Client: The target is a Type II toxin-antitoxin system HicB family antitoxin, possibly one domain of it: MKLTVDIHKGEKFFIARVPELGVTTQGKTRQEAKKNLKEAVQLHLESMVEYMIEKGNVKFSNNRVISLSK

The starting nanobody, numbered sequentially along its chain, is: DVQLVESGGGLVQAGGSLRLSCAASGFTFSDSKMYWGRQAPGKGREWVSGIRGDGSPIAYASSVKGRFTISRDNAKNTLYLQMNNLKPEDTALYYCVKLKLDDDDDSDEFRYFDYWGQGTQVTVSS

The two are predicted to dock like this:
Amino acid sequence: MKLTVDIHKGEKFFIARVPELGVTTQGKTRQEAKKNLKEAVQLHLESMVEYMIEKGNVKFSNNRVISLSK
Amino acid sequence: DVQLVESGGGLVQAGGSLRLSCAASGFTFSDSKMYWGRQAPGKGREWVSGIRGDGSPIAYASSVKGRFTISRDNAKNTLYLQMNNLKPEDTALYYCVKLKLDDDDDSDEFRYFDYWGQGTQVTVSS
Repeated sequence: MKLTVDIHKGEKFFIARVPELGVTTQGKTRQEAKKNLKEAVQLHLESMVEYMIEKGNVKFSNNRVISLSK
Repeated sequence: DVQLVESGGGLVQAGGSLRLSCAASGFTFSDSKMYWGRQAPGKGREWVSGIRGDGSPIAYASSVKGRFTISRDNAKNTLYLQMNNLKPEDTALYYCVKLKLDDDDDSDEFRYFDYWGQGTQVTVSS
């Protein structure tokens, strides 16, 4: 699964975002912003799996997690 | 290369117990959250449980809570699932699962992967 990484420079910081998940972070450098984004996206994806475990599994065929992994 | 190899499945009477194992390699096991998933005949895959790197459980599916216990041994790079009071509904192919998020240094994208082992069959007879 591929996730789009959108990075641009603001006034003081680089802004990094994954639009598909609505996750946004920032950093003093492009590399720091992207690193912070990767960490935030990892946590977001893990929270989605935890939610599916706790609230009842959705049918796993082509759910967003599987569909996005390809 | 991430490799996940499940074992410990078998045929068991209802009410019985099994302990599944998953041998993991190709990544820093102690840093990684790990999961169990399963697929019953004619159904989609479902999540069963998850565990943090430090061995604290994340969650259990309501259908297995109180009967199944997830654990890990980081010294042996091994994930476990203790299954007690098994029911015919627990009959499934059981998978060890790892999530991975990679960045591509040369592009504006992340690549998300879910690695599933080949699975170990659990069959619970009434």

Consultant: All structures and binding effects here are computational predictions, not experimental measurements.

Client: The first round combines A59L+L101N+Y112N, in the binder's CDR2 and CDR3. How does it fare?

Consultant: It scores far below the starting design, which remains the reference. Originally, A59 touches target I53 and E54, L101 lies against target K38, V41 and Q42, and Y112 against target M1, L45 and V65. The variant has no reliable pose. Putting polar asparagines on partly hydrophobic surfaces may be costly, but no single replacement can be blamed.

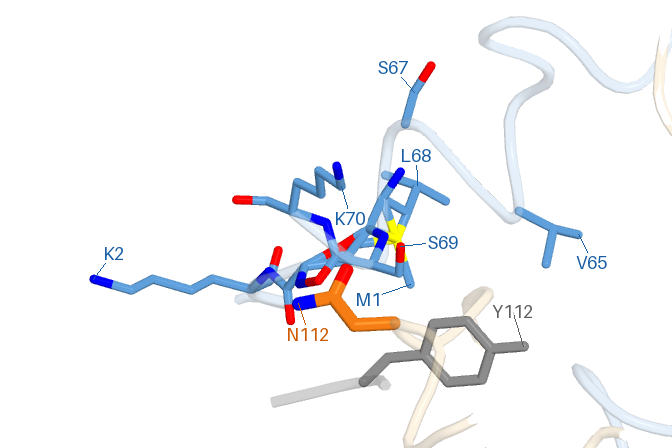
Y112N near target M1, K2 and V65, overlaid on the earlier pose, with the old side chain gray, the new one orange and target residues blue. Throughout, dashed lines are the polar contacts of just the one model drawn; the discussion ignores those that don't recur across predictions.

Client: What about R111S, in CDR3?

Consultant: Predicted binding is essentially unchanged, so the reference stays. Arginine puts a positive charge beside target K2, whereas serine hydrogen-bonds to that lysine. This sounds helpful, but other contacts change too, including loss of the salt bridge from binder D103 to target K38, and the effects may cancel.

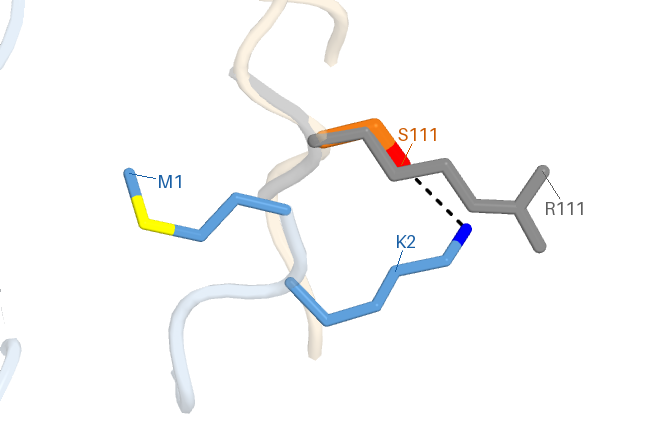
R111S beside target M1 and K2.

Client: And Y35R, in CDR1?

Consultant: It is a far poorer predicted binder and is dropped. The tyrosine rests on V49 and I53, a hydrophobic patch on a target helix. With arginine, no dependable pose emerges. A flexible, charged side chain is probably an ill-suited substitute for a ring on that surface.

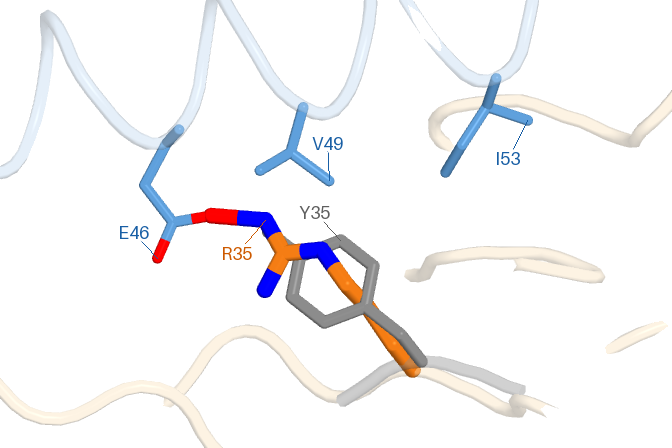
Y35R with target E46, V49 and I53.

Client: What does S107V do in CDR3?

Consultant: It scores level with the reference and is not kept. Both serine and valine hydrogen-bond to target K34 through their backbone, which may explain why the side chain matters little. A few new polar contacts elsewhere bring no net gain.

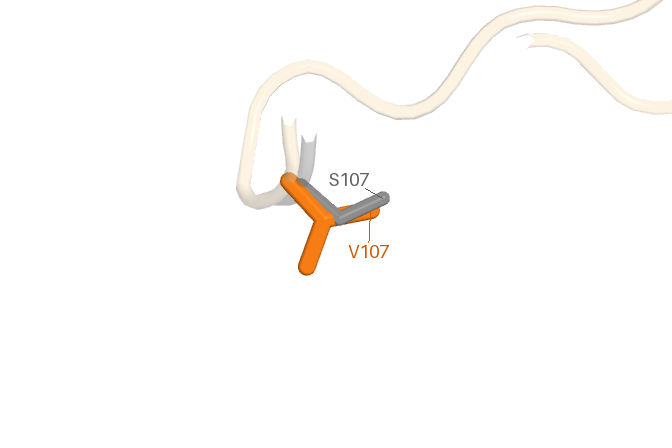
S107V, with no target residue close enough to be drawn.

Client: How about D114F, also in CDR3?

Consultant: The modelled interaction gets stronger, and this becomes the reference. Aspartate only grazes target S69, while phenylalanine settles against target V49 and I66. Binder L99 also gains contact with target L45, and binder Y112 with target L3. The likely benefit is that a barely used charge gives way to a ring that extends the hydrophobic interface.

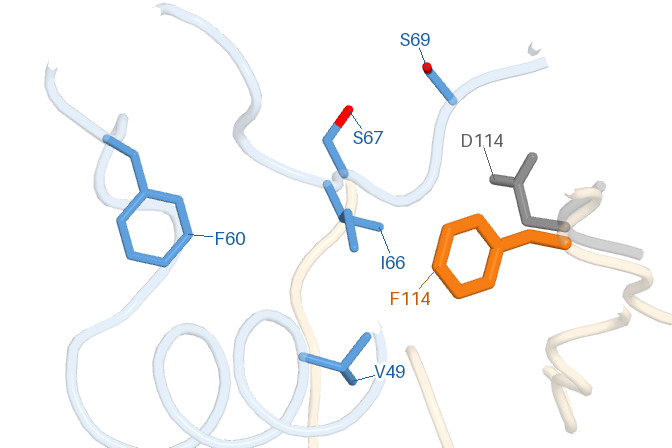
D114F among target V49, F60, I66 and S69.

Client: With F114 in place, what does D108E do in the same loop?

Consultant: It is computed to be neutral, so D108 stays. Either acid forms a salt bridge with target R30 and a backbone hydrogen bond with target V5. The site apparently accommodates the extra methylene without profiting from it.

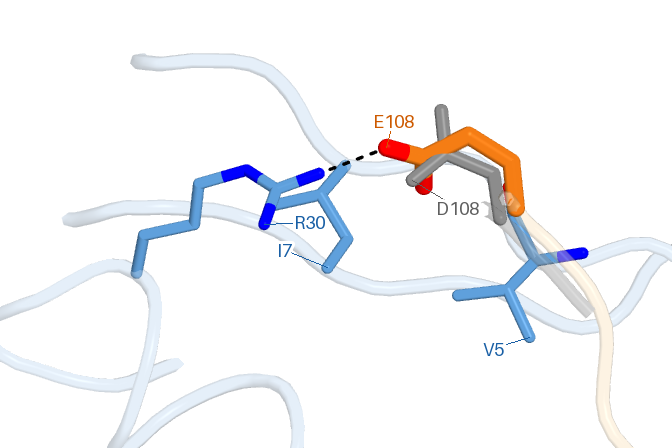
D108E near target V5, I7 and R30.

Client: And S107V on this reference?

Consultant: Again it scores about the same, and serine is retained. This time valine loses the backbone hydrogen bond to target K34 and hardly reaches that residue, suggesting that the bond contributes little.

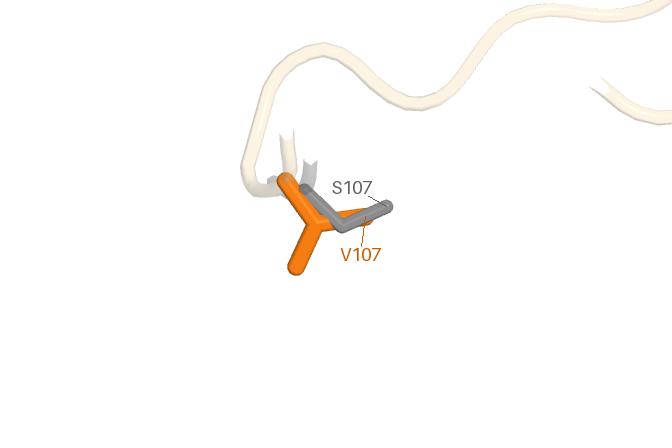
S107V in the F114 design, with no target residue near enough to be shown.

Client: What happens with F110Y, in CDR3?

Consultant: The modelled interaction gets weaker, so phenylalanine stays. Its ring nestles among target V5, V18, L37 and neighboring residues, while its backbone pairs with target L3. Tyrosine keeps most of this and adds hydrogen bonds to the backbone of target K34 and K38. Those may not repay the cost of burying a hydroxyl in a mostly nonpolar pocket. Binder R45 also ends up near the like-charged target R64.

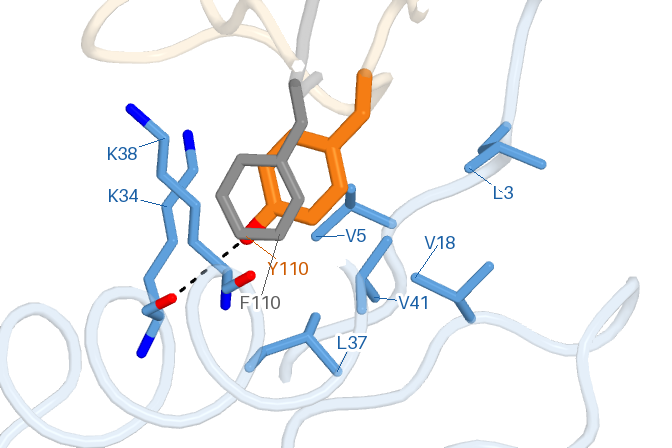
F110Y surrounded by target L3, V5, V18, K34, L37, K38 and V41.

Client: How does L99K, early in CDR3, compare?

Consultant: It is computed to be highly unfavorable and is discarded. Leucine contacts target L45, and the lysine variant cannot be placed with confidence. Although the acidic target E46 is nearby, this position seems better served by hydrophobic contact than by a positive charge.

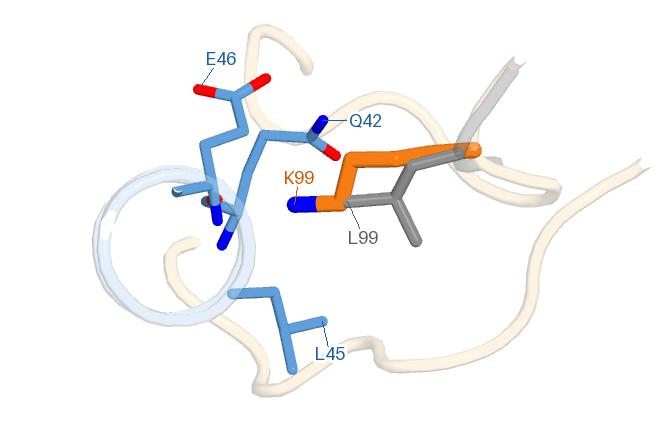
L99K overlaid on the earlier pose, near target Q42, L45 and E46.

Client: What about K33Q+Y35N+Y112L, across CDR1 and CDR3?

Consultant: That combination scores far below the reference and is not carried forward. Binder Q33 still touches target E46 but loses lysine's salt bridge. Binder N35 keeps target V49 but loses I53, and binder L112 trades target L3 for M52. The pose shifts, and binder W47, I58 and A59 each lose a contact with the target helix. A loosened grip there is plausible, though the three effects cannot be separated.

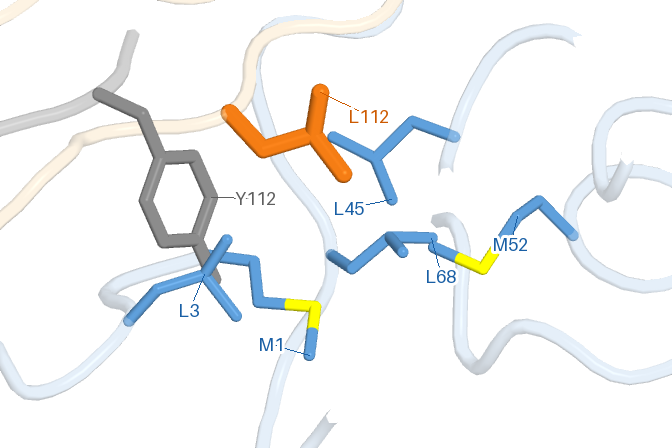
Y112L with target M1, L3, L45 and M52.

Client: And E109D, in CDR3?

Consultant: This is a better predicted binder and takes over as the reference. Glutamate merely lies against target K2. Aspartate forms a salt bridge with it, touches target L3 and T4, and hydrogen-bonds to the backbone of target V5. Next door, binder D108 gives up its backbone bond to target V5 and gains a salt bridge with target K34. The shorter side chain seems to hold its carboxylate at a suitable distance from the target's N-terminal strand.

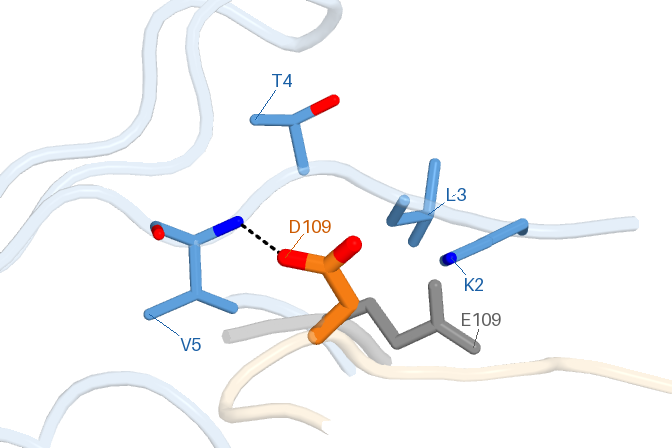
E109D alongside target K2, L3, T4 and V5.

Client: What comes of D103N+D108G+F114Y, all in CDR3?

Consultant: The modelled interaction gets much weaker, and the reference stands. Beforehand, binder D103 pairs with target K38, binder D108 with target R30 and K34, and binder F114 touches target V49. The variant yields no trustworthy pose. It removes two acids facing basic residues and adds a hydroxyl by a hydrophobic patch, any of which could contribute.

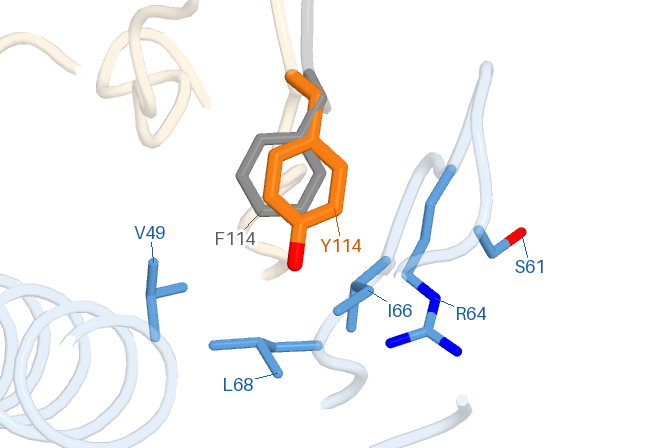
F114Y near target V49, S61, R64 and I66.

Client: How does Y112R do on its own?

Consultant: It scores far below the reference and is set aside. Tyrosine sits against target M1, L3 and L45 and makes a backbone hydrogen bond with M1. Arginine holds no lasting contact with the target. The pose moves, with binder D108 losing its bonds to target K34 and binder D109 its packing against target K2. A charge in this nonpolar site probably unsettles the surrounding loop.

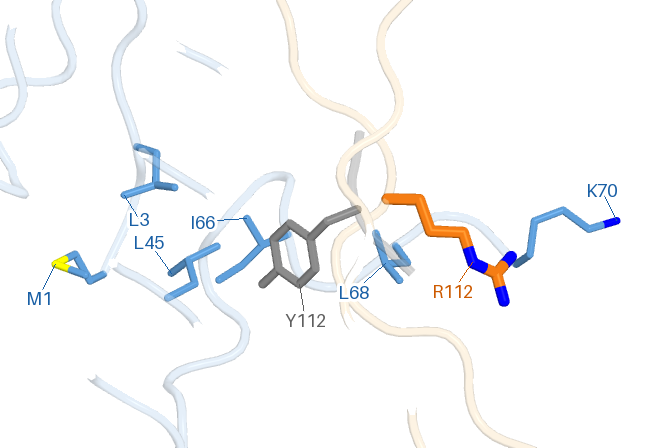
Y112R with target M1, L3, L45 and I66.

Client: And K33N+D108E+Y112V, in CDR1 and CDR3?

Consultant: Together they are computed to be favorable, and all three enter the reference. Binder N33 loses the salt bridge to target E46. Binder E108 keeps the one to target R30, but not the one to K34. Binder V112 preserves tyrosine's contacts with target M1, L3 and L45, and binder W116 gains contact with target F60.

These contacts do not clearly explain the gain. D108E was neutral on an earlier reference, and the other two were never tried alone, so none gets individual credit. Still, position 112 evidently need not be aromatic.

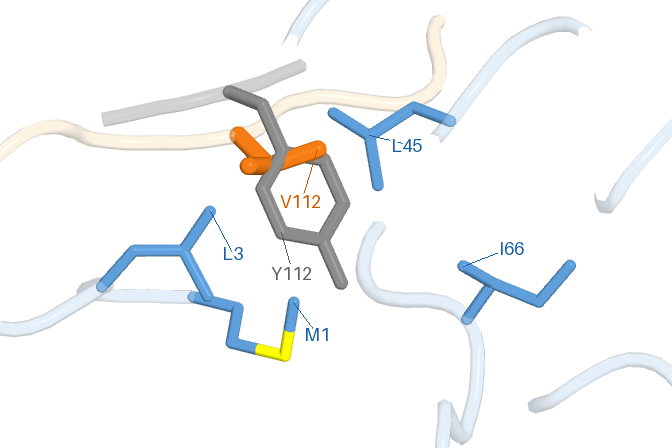
Y112V against target M1, L3, L45 and I66.

Client: What if D109E is made now?

Consultant: The result is a poorer predicted binder, so aspartate stays. Glutamate still touches target K2 but loses the salt bridge, the contacts with target L3 and T4, and the hydrogen bond to target V5. Binder E108 picks up a backbone bond to that valine, apparently without making up the loss. This mirrors the earlier replacement and supports the idea that side-chain length matters here.

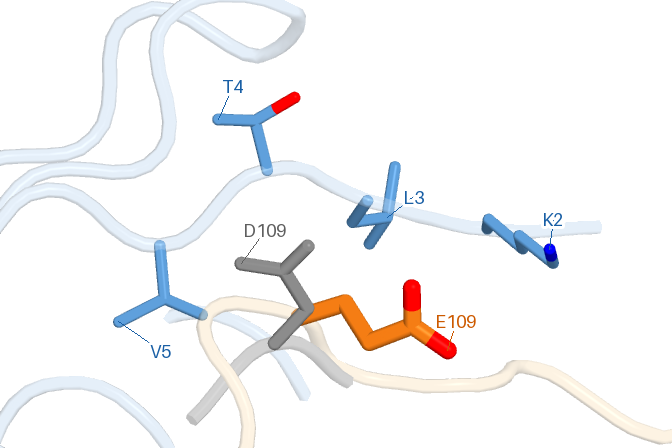
D109E beside target K2, L3, T4 and V5.

Client: What about Y35L, in CDR1?

Consultant: It is computed to be strongly unfavorable, leaving the reference as it is. Leucine scarcely reaches target V49 and I53, both of which tyrosine covers. Hydrophobicity alone therefore seems insufficient. Taken with the arginine result, this suggests a need for the ring's reach and flat shape.

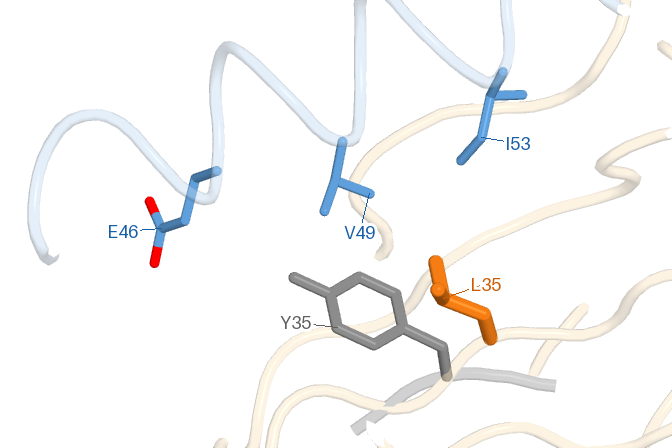
Y35L facing target E46, V49 and I53.

Client: Which design comes out best overall?

Consultant: The one carrying K33N+D108E+E109D+Y112V+D114F. It is a far better predicted binder than the start, and its interface is modelled with confidence.

Its sequence is: DVQLVESGGGLVQAGGSLRLSCAASGFTFSDSNMYWGRQAPGKGREWVSGIRGDGSPIAYASSVKGRFTISRDNAKNTLYLQMNNLKPEDTALYYCVKLKLDDDDDSEDFRVFFYWGQGTQVTVSS

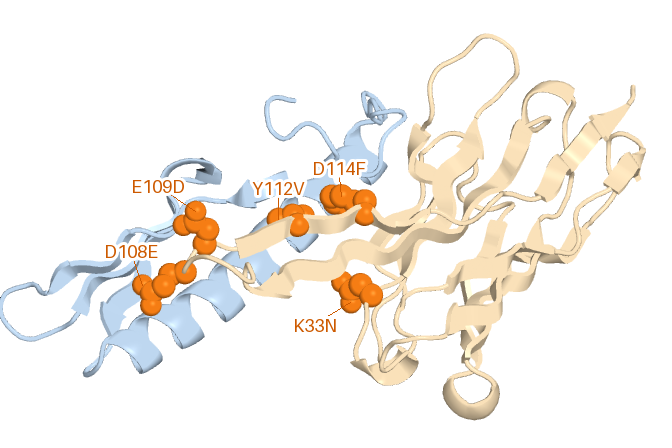
The whole final complex, with the target pale blue, the binder pale orange and side chains that differ from the start as orange spheres.

Client: So what does this target want from a binder?

Consultant: The predictions favor a CDR3 that runs along the target's N-terminal strand, with the backbones of binder F110 and V112 bonded to target L3 and M1. Phenylalanine suits the pocket at binder position 110, and an uncharged, hydrophobic side chain suits 112.

They also favor broad hydrophobic coverage of the target helix. Binder Y35 and F114 put rings against target V49, while binder L99 and L101 cover target L45 and V41. Binder framework residues W47 and W116 reach target F60, though neither was varied.

Around this core, binder acids meet target bases: D103 with K38, E108 with R30, and D109 with K2. Either acid serves at 108, but the shorter aspartate is preferred at 109. Binder positions 107 and 111 tolerate the replacements tried.

The predictions argue against positive charges at binder positions 35, 99 and 112, leucine in place of the ring at 35, and an added hydroxyl at 110.